# Editing a minibinder against IscA

The target is the Fe-S cluster assembly iron-binding protein IscA from Actinomycetes.

Target sequence: MLVFTPTAIEVVRTITSAEGVPDGSGLRIAATTDGGQPGALEMSITPGPEEDDQVLAGEGTHVFLDPLAAVYLDDKILDAEVTDDGQVAFALGEQQQDQTPEAQA

Starting binder sequence: SLRRLQRLFRRYRRYIDFPVFFNLRLILEYLKKGGMDFKLPIRPFDPENMSDEEMDRMYEENARAQEEVMKELERKLQ

Predicted structure:
Amino acid sequence: MLVFTPTAIEVVRTITSAEGVPDGSGLRIAATTDGGQPGALEMSITPGPEEDDQVLAGEGTHVFLDPLAAVYLDDKILDAEVTDDGQVAFALGEQQQDQTPEAQA
Amino acid sequence: SLRRLQRLFRRYRRYIDFPVFFNLRLILEYLKKGGMDFKLPIRPFDPENMSDEEMDRMYEENARAQEEVMKELERKLQ
């Protein structure tokens, strides 16, 4: 499942709670196949999920993933960095492989 | 600036699969006017199978595509 850092959540919340954005809006990530290689994605802001989207919700924010994006992003983490002048980079990277100490405790 | 952030991410490109660059203030201004039709393209990196030169090229192509979206939003706000 796609995981978010606190900074990424805050950026998404800022965008989707902006003036002019309907309640229930979220960040949508979808696969695109515009004649390029498979695995290309796009981000947008939408007023709601599409019929088959995975809905990730938390702290009053929504993220919508189309089915292909959901599969592709299953092992990813979304992070964000914001500069002093308001530039943002979202970065998708590999989730750190979980060192599962669950049998430990 | 956006160029500063792009340079930072270029240094760490081996740990970043899909960098997405945008101007938050421009997006918020566009949303404030009811604009929700923008899309930011994301092209995947495959760092295990790409040379440093291929990574640089893909990074530049991805950043350029996202910058074109920002320029389009700026035109729509005028």

All structures and binding outcomes here are computed predictions, with no experimental measurement behind them.

## 1. L2N/L31F/K32N

L2N/L31F/K32N is less likely to bind, by the model, than the starting design, which remains the incumbent. Binder F31 reaches beyond target V21 to I15, A18 and I45. However, binder N32 loses the backbone hydrogen bond to target E19, and N2 lets go of target Q87. These losses may outweigh the larger ring's added contact.

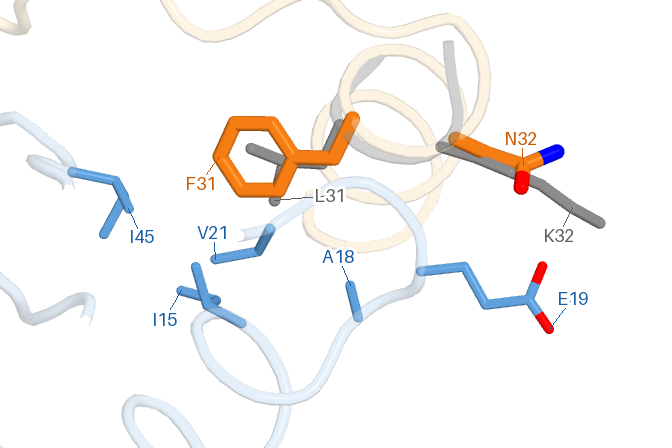
L31F and K32N, with old side chains in gray, new ones in orange, and target I15, A18, E19, V21 and I45 in blue. The close-ups each come from a single predicted structure, whose polar contacts are dashed; the text follows the consensus of the predictions, so the two can differ.

## 2. L28A/L31E/K32I/I42L

Predicted affinity decreases sharply with L28A/L31E/K32I/I42L. The mutant cannot be placed reliably on the target, so its contacts are unknown. In the incumbent, binder L28 and L31 rest against target T14 and V21, while I42 lies along target L41, E42 and M43. Shortening one leucine and charging the other could undo hydrophobic packing, but no edit is isolated.

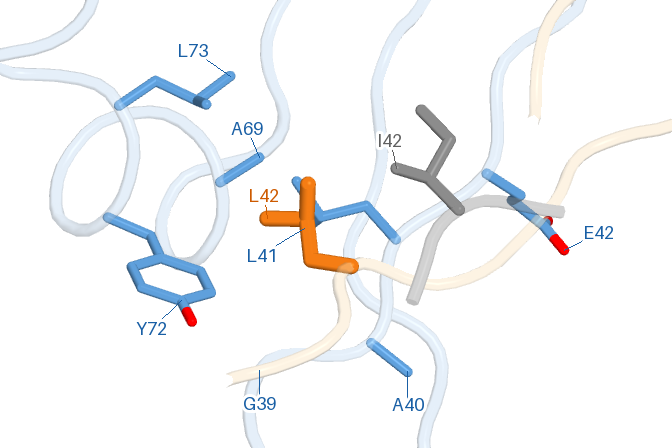
I42L, with the mutant laid onto the earlier pose, near target L41, E42, Y72 and L73.

## 3. F9W/F18Y/F38V

F9W/F18Y/F38V leaves predicted affinity about the same and is not kept. Binder W9 adds contact with target F90, and V38 still meets target I45. The new Y18 hydrogen-bonds to the backbone of target G39 and trades target Y72 for L41 and L73. Elsewhere, binder K39 loses its salt bridge to target E42, so gains and losses may cancel.

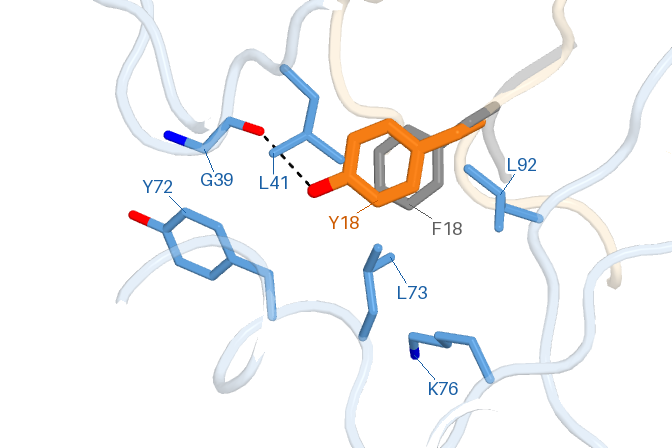
F18Y among target G39, L41, Y72, L73 and L92.

## 4. F9L/Y12R/Y15P/D17H

With F9L/Y12R/Y15P/D17H, predicted affinity increases, and this mutant becomes the incumbent. The contacts do not readily explain why. Binder L9 keeps target A91 but not A89, and the new R12, P15 and H17 make little or no lasting contact. Replacing binder D17 gives up a salt bridge to target K76 and a backbone bond to L92. It also removes a negative charge beside target E94, which may relieve repulsion.

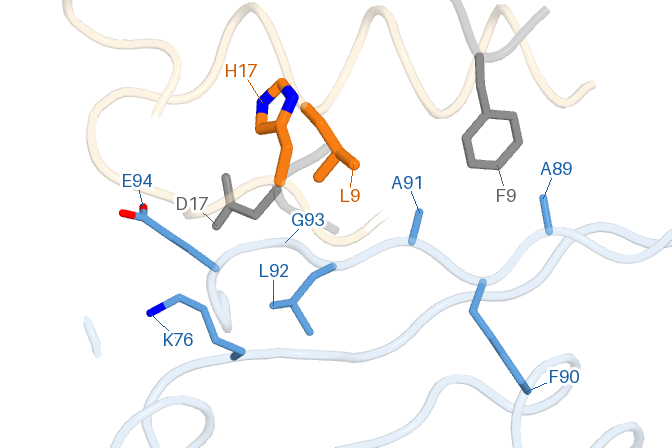
D17H and F9L beside target K76, A89, A91, L92 and E94.

## 5. P15N/F18Y/N23P

The model makes P15N/F18Y/N23P far less likely to bind than the new incumbent. The pose shifts: binder Y18 disengages, V20 loses target M43 and its backbone bond to F90, and binder F22 leaves target I15. Proline lacks an amide hydrogen and restricts the backbone, so N23P may distort the end of the binder's first strand, though the other edits could contribute.

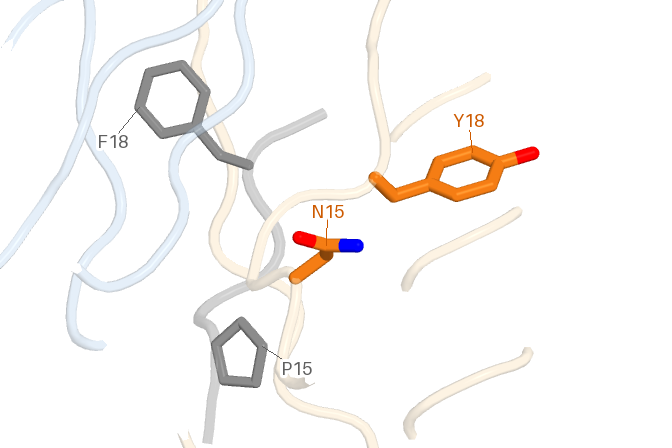
F18Y and P15N, with the old binder laid onto the new pose and no target residue near enough to draw.

## 6. L2Y/L8R/P19T

L2Y/L8R/P19T brings a large increase in predicted affinity and is carried forward as the incumbent. In the binder's first helix, R8 forms a salt bridge with target E81 where leucine had no lasting partner, while Y2 only grazes target Q87. Binder T19 settles against target A91, and nearby H17 now engages target G93 and E94. Both charge pairing and removing a proline from the strand plausibly help, but their shares cannot be separated.

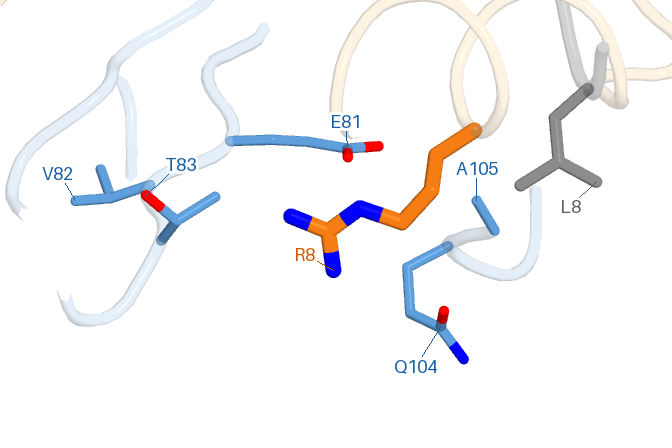
L8R near target E81, V82 and T83, with the old binder laid onto the new pose.

## 7. H17W/V20Q/K39Y/R43T

H17W/V20Q/K39Y/R43T is much less likely to bind, by the model. Binder V20 sits against target M43 and F90 and pairs with the F90 backbone. Q20 does neither, suggesting that a polar amide suits this hydrophobic site poorly. Binder W17 trades a hydrogen bond with target E94 for one with Y72, and binder Y39 cannot keep the salt bridge to target E42. The incumbent stays.

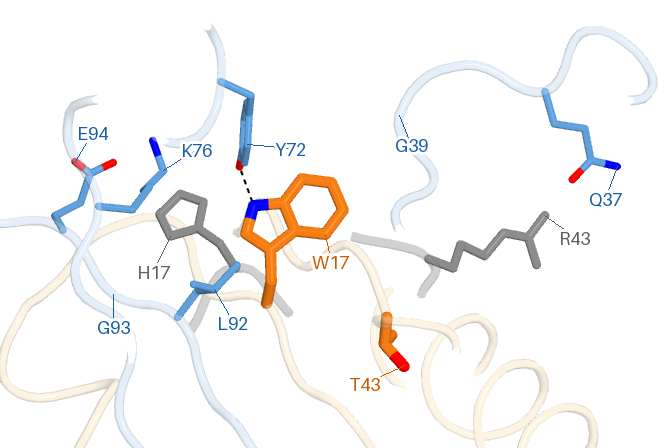
H17W and R43T with target Q37, Y72, K76, L92 and E94.

## 8. Y2F/T19S/M36E/L40A

For Y2F/T19S/M36E/L40A, predicted affinity decreases steeply, and the edits are dropped. Binder M36 reaches from a loop onto target P22, I45, T46 and P47. E36 abandons this largely nonpolar patch, probably because burying a carboxylate is costly. Binder S19 also loosens its hold on target A91, whereas A40 retains the backbone bond to target M43.

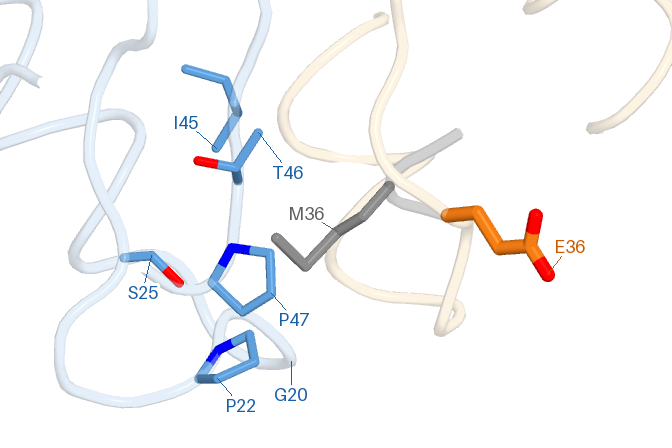
M36E beside target P22, I45, T46 and P47.

## 9. K32R/P44I/L73I

By the model, K32R/P44I/L73I is about as likely to bind as the incumbent, which stays. Binder I44 adds contact with target P38 and a backbone bond to G39. Binder R32 keeps its backbone bond to target E19 but loses the salt bridge, perhaps offsetting that gain. Position 73, in the binder's third helix, engages the target in neither form.

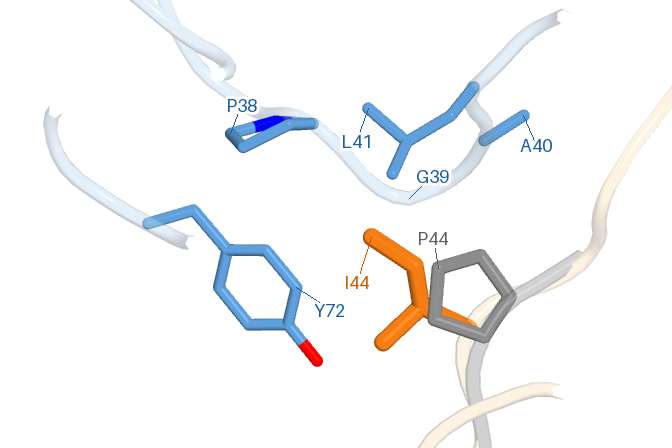
P44I next to target P38, G39, L41 and Y72.

## 10. R8Y/L9F/H17D/T19M

A large decrease in predicted affinity follows R8Y/L9F/H17D/T19M, so the incumbent holds. Binder Y8 still touches target E81 but cannot form a salt bridge, and binder R12 loses its own bridge there. Binder D17 pairs with target K76 again but gives up the hydrogen bond to E94. Although binder F9 covers more surface, the mutant seems a poorer electrostatic match for this acidic stretch of the target.

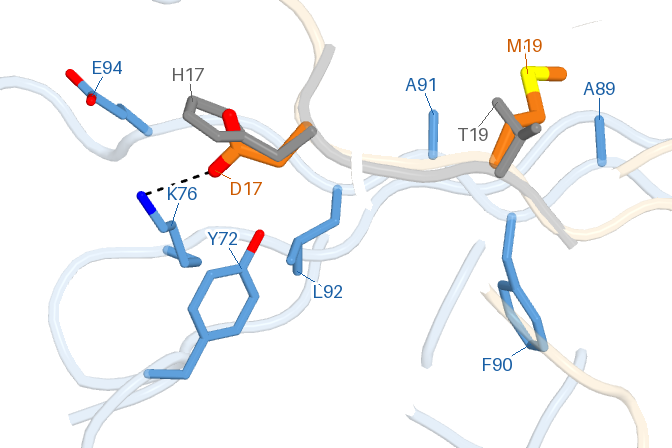
H17D and T19M with target K76, F90, A91, L92 and E94.

## 11. L9F/F18Y/T19M/Q66N

L9F/F18Y/T19M/Q66N decreases predicted affinity and is set aside. Binder F9 adds target D79 and G93, M19 stays on target A91, and N66 is off the interface. Binder Y18 hydrogen-bonds to target G39 but leaves Y72 and L78, while binder L5 slips from target Q87 and V88. The new contacts may not repay the disturbed packing.

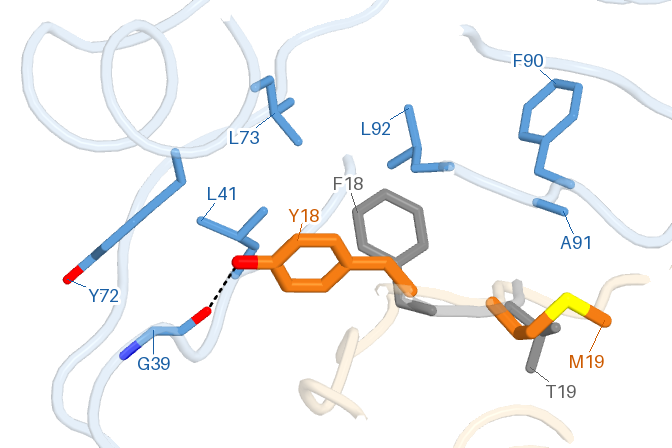
F18Y and T19M among target G39, L41, Y72, A91 and L92.

## 12. L5R/L28E/P44N

With L5R/L28E/P44N, the design is far less likely to bind, by the model, and the incumbent stands. Binder L5 lies across target E81, T83, Q87, V88 and A89, but R5 holds none of them. Binder E28 only skims target T14, and N44 bonds to the target G39 backbone while leaving L41 and Y72. Losing nonpolar contact at several sites, along with binder R8's salt bridge, is a likely cause.

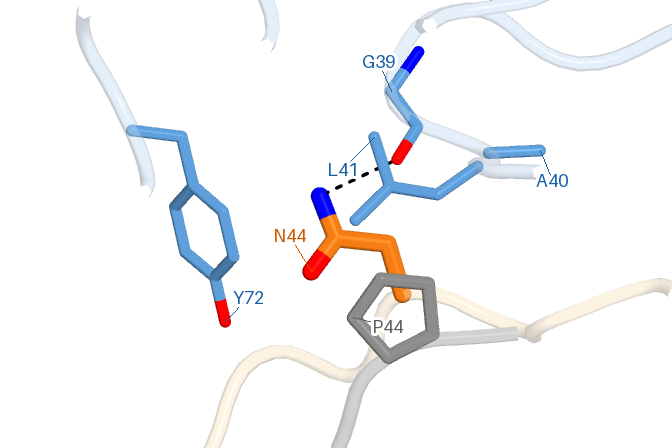
P44N beside target G39, A40, L41 and Y72.

## 13. S1Q/F18Y/F21I/M36I

Predicted affinity decreases greatly for S1Q/F18Y/F21I/M36I, and nothing is kept. Binder Q1 gains target T83, I21 retains target A89, and Y18 again exchanges some packing for a bond to target G39. Binder I36 merely brushes target I45 and P47. Together with mutant 8, this suggests that the patch needs methionine's flexible reach as well as its hydrophobicity, although neither mutant isolates position 36.

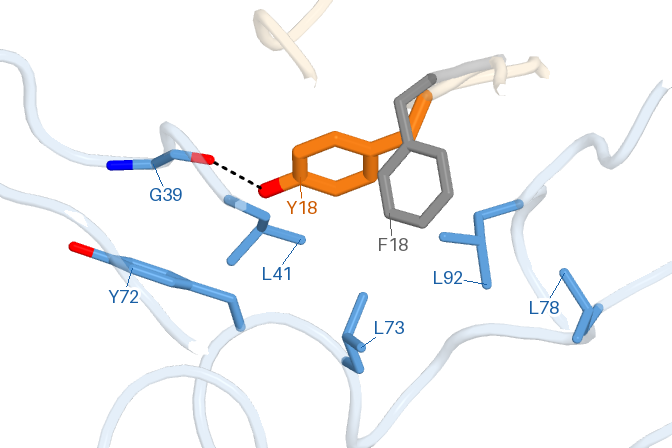
F18Y with target G39, L41, Y72, L73, L78 and L92.

## 14. R13L/K32R/K71R

R13L/K32R/K71R makes no appreciable difference to predicted affinity, so the incumbent remains. Binder L13 finds target D79, A91 and G93, where arginine made only a glancing contact with T100. Meanwhile, binder R32 again lacks the salt bridge to target E19, I42 loses target M43, and R71 stays clear of the target. The added loop contact apparently yields no net benefit.

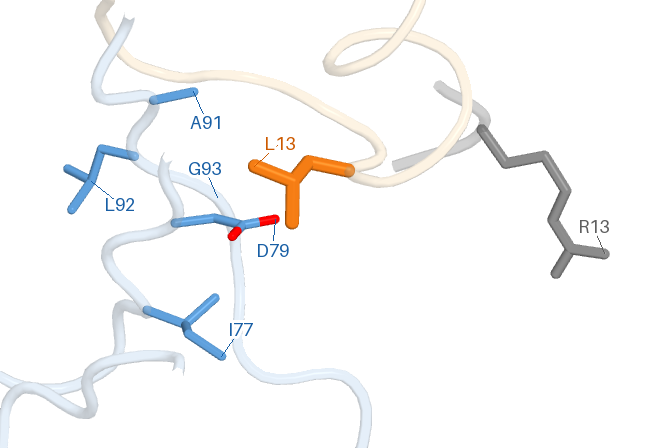
R13L near target D79, A91 and G93, with the old binder laid onto the new pose.

## 15. L5K/R14E/F18V

The model finds L5K/R14E/F18V roughly as likely to bind as the incumbent, and it is not adopted. Binder K5 replaces leucine's broad contact with a salt bridge to target E81, which may compensate, while E14 leaves target Q97. Binder V18 keeps its backbone bond and packing with target L92 but loses L41, Y72, L73 and L78. An aromatic ring at position 18 therefore appears dispensable here.

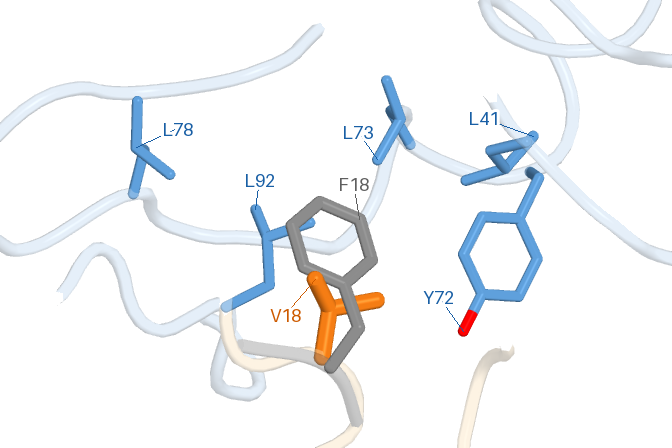
F18V facing target L41, Y72, L73, L78 and L92.

## 16. L5K/F22R/F38W

L5K/F22R/F38W sharply decreases predicted affinity and is discarded. Binder F22 nestles among target I15, V88 and F90. R22 leaves that hydrophobic cluster, and the strand pairing slips so that binder T19 and F21 take over the backbone bonds to target F90 and V88. Binder W38 gains packing at target S44 and I45, while K5 finds no partner. Since mutant 15 tolerates L5K, F22R is the stronger suspect.

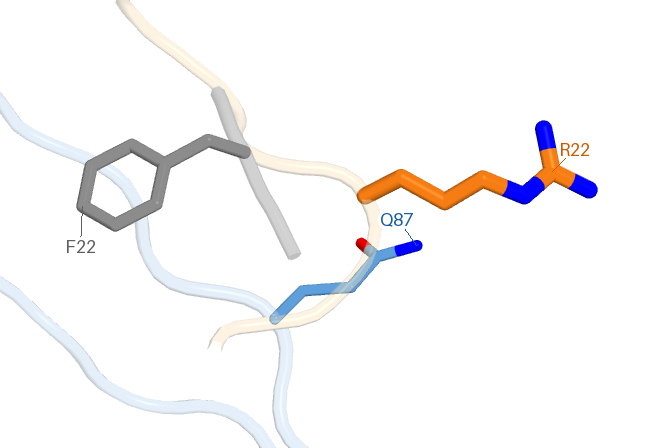
F22R near target Q87, with the old binder laid onto the new pose.

## 17. S1N/H17V/F22I

S1N/H17V/F22I is much less likely to bind, by the model, leaving the incumbent in place. Binder I22 keeps the backbone bond to target V88 but no longer reaches I15 or F90. Binder V17 loses target G93 and the hydrogen bond to E94, and neighboring F18 loses much of its packing. Size may matter at position 22, though H17V could share responsibility.

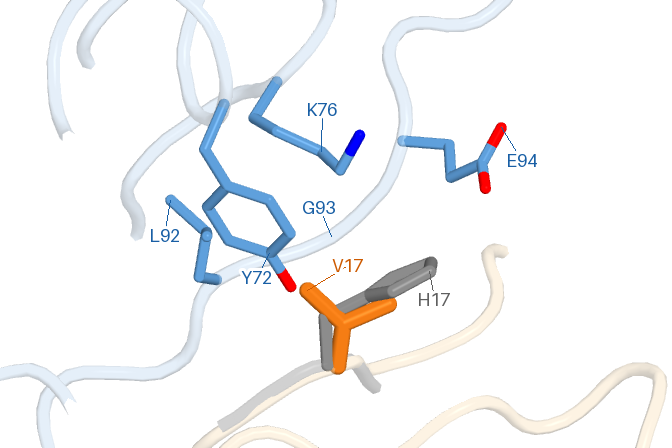
H17V beside target K76, L92, G93 and E94.

## 18. N23Q/R43N/P44M

Predicted affinity decreases with N23Q/R43N/P44M, which is not retained. Binder positions 23 and 43 have marginal contact at most, before or after. Binder M44 keeps target G39 and L41 but loses Y72, and binder F18 also parts from target Y72 and L73. Proline may help organize this corner, although mutant 9 suggests that isoleucine, which still reaches target Y72, can serve.

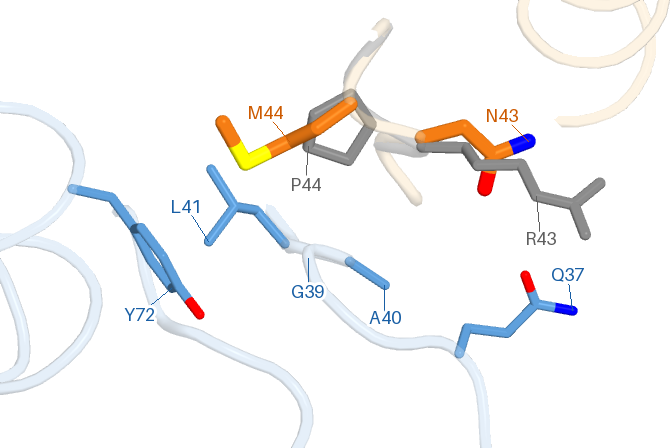
P44M and R43N with target Q37, G39, L41 and Y72.

## 19. R11L/F18S/K39M/L40F

By the model, R11L/F18S/K39M/L40F is less likely to bind than the incumbent. Binder S18 retains the backbone bond to target L92 but none of the side-chain packing, including the L92 contact that valine preserves. Binder M39 touches target E42 without the former salt bridge. Either loss could account for the result, as F40 keeps its backbone bond to target M43 and L11 stays off the interface.

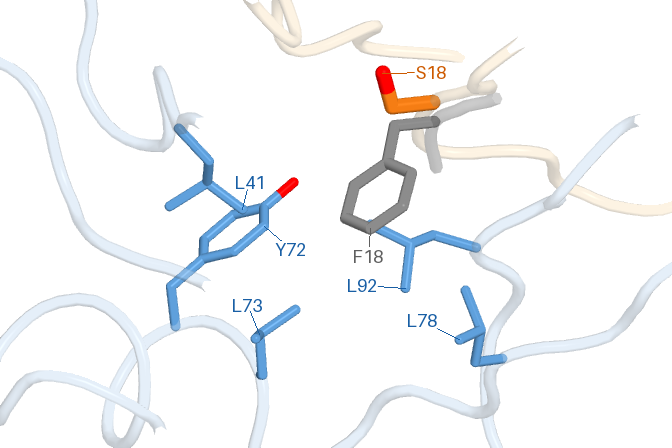
F18S facing target L41, Y72, L73, L78 and L92.

## The final design

Mutant 6 is the best design overall, with predicted affinity far above that of the start. It carries L2Y/L8R/F9L/Y12R/Y15P/D17H/P19T, and its interface is modelled with confidence.

Final binder sequence: SYRRLQRRLRRRRRPIHFTVFFNLRLILEYLKKGGMDFKLPIRPFDPENMSDEEMDRMYEENARAQEEVMKELERKLQ

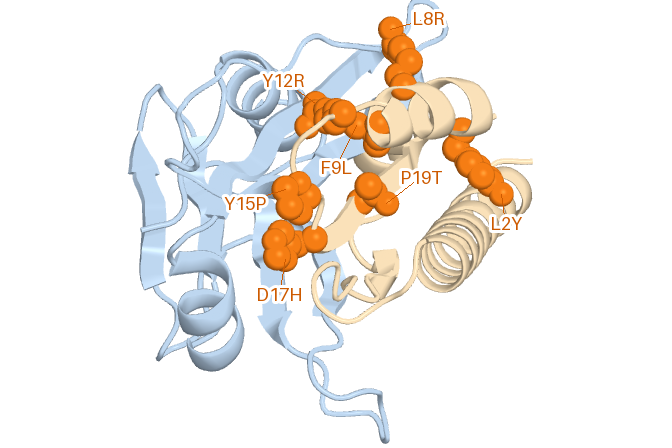
The final complex, with the target in pale blue, the binder in pale orange and side chains that differ from the start as orange spheres.

## What IscA wants from a binder

Every mutant combines several edits, so preferences at single positions are inferences. The predictions favor a binder strand spanning positions 17 to 22 that pairs with the backbone of target V88, F90 and L92. They favor phenylalanine at 22 for target I15, V88 and F90, and a nonpolar residue such as valine at 20 for target M43 and F90. Position 18 seems to need enough hydrophobic bulk to meet target L92, with tyrosine showing no advantage. Histidine at 17 and threonine at 19 both arrive with predicted gains.

Around that strand, the predictions favor methionine at binder 36 for the target's P22/I45/P47 patch, leucines at 24, 28 and 31, and proline or isoleucine at 44. Binder L40 and I42 supply further backbone pairing with target M43 and L41. Positive side chains suit the acidic rim: binder R8 and R12 at target E81, R12 also at target D79, K32 at target E19, and K39 at target E42.

The predictions disfavor proline in the first strand, polar or charged residues at 20, 22 and 36, shorter branched replacements at 22 and 36, and an acid at 17 near target E94. Extra peripheral contacts bring little predicted benefit when strand pairing, core packing or salt bridges are given up for them.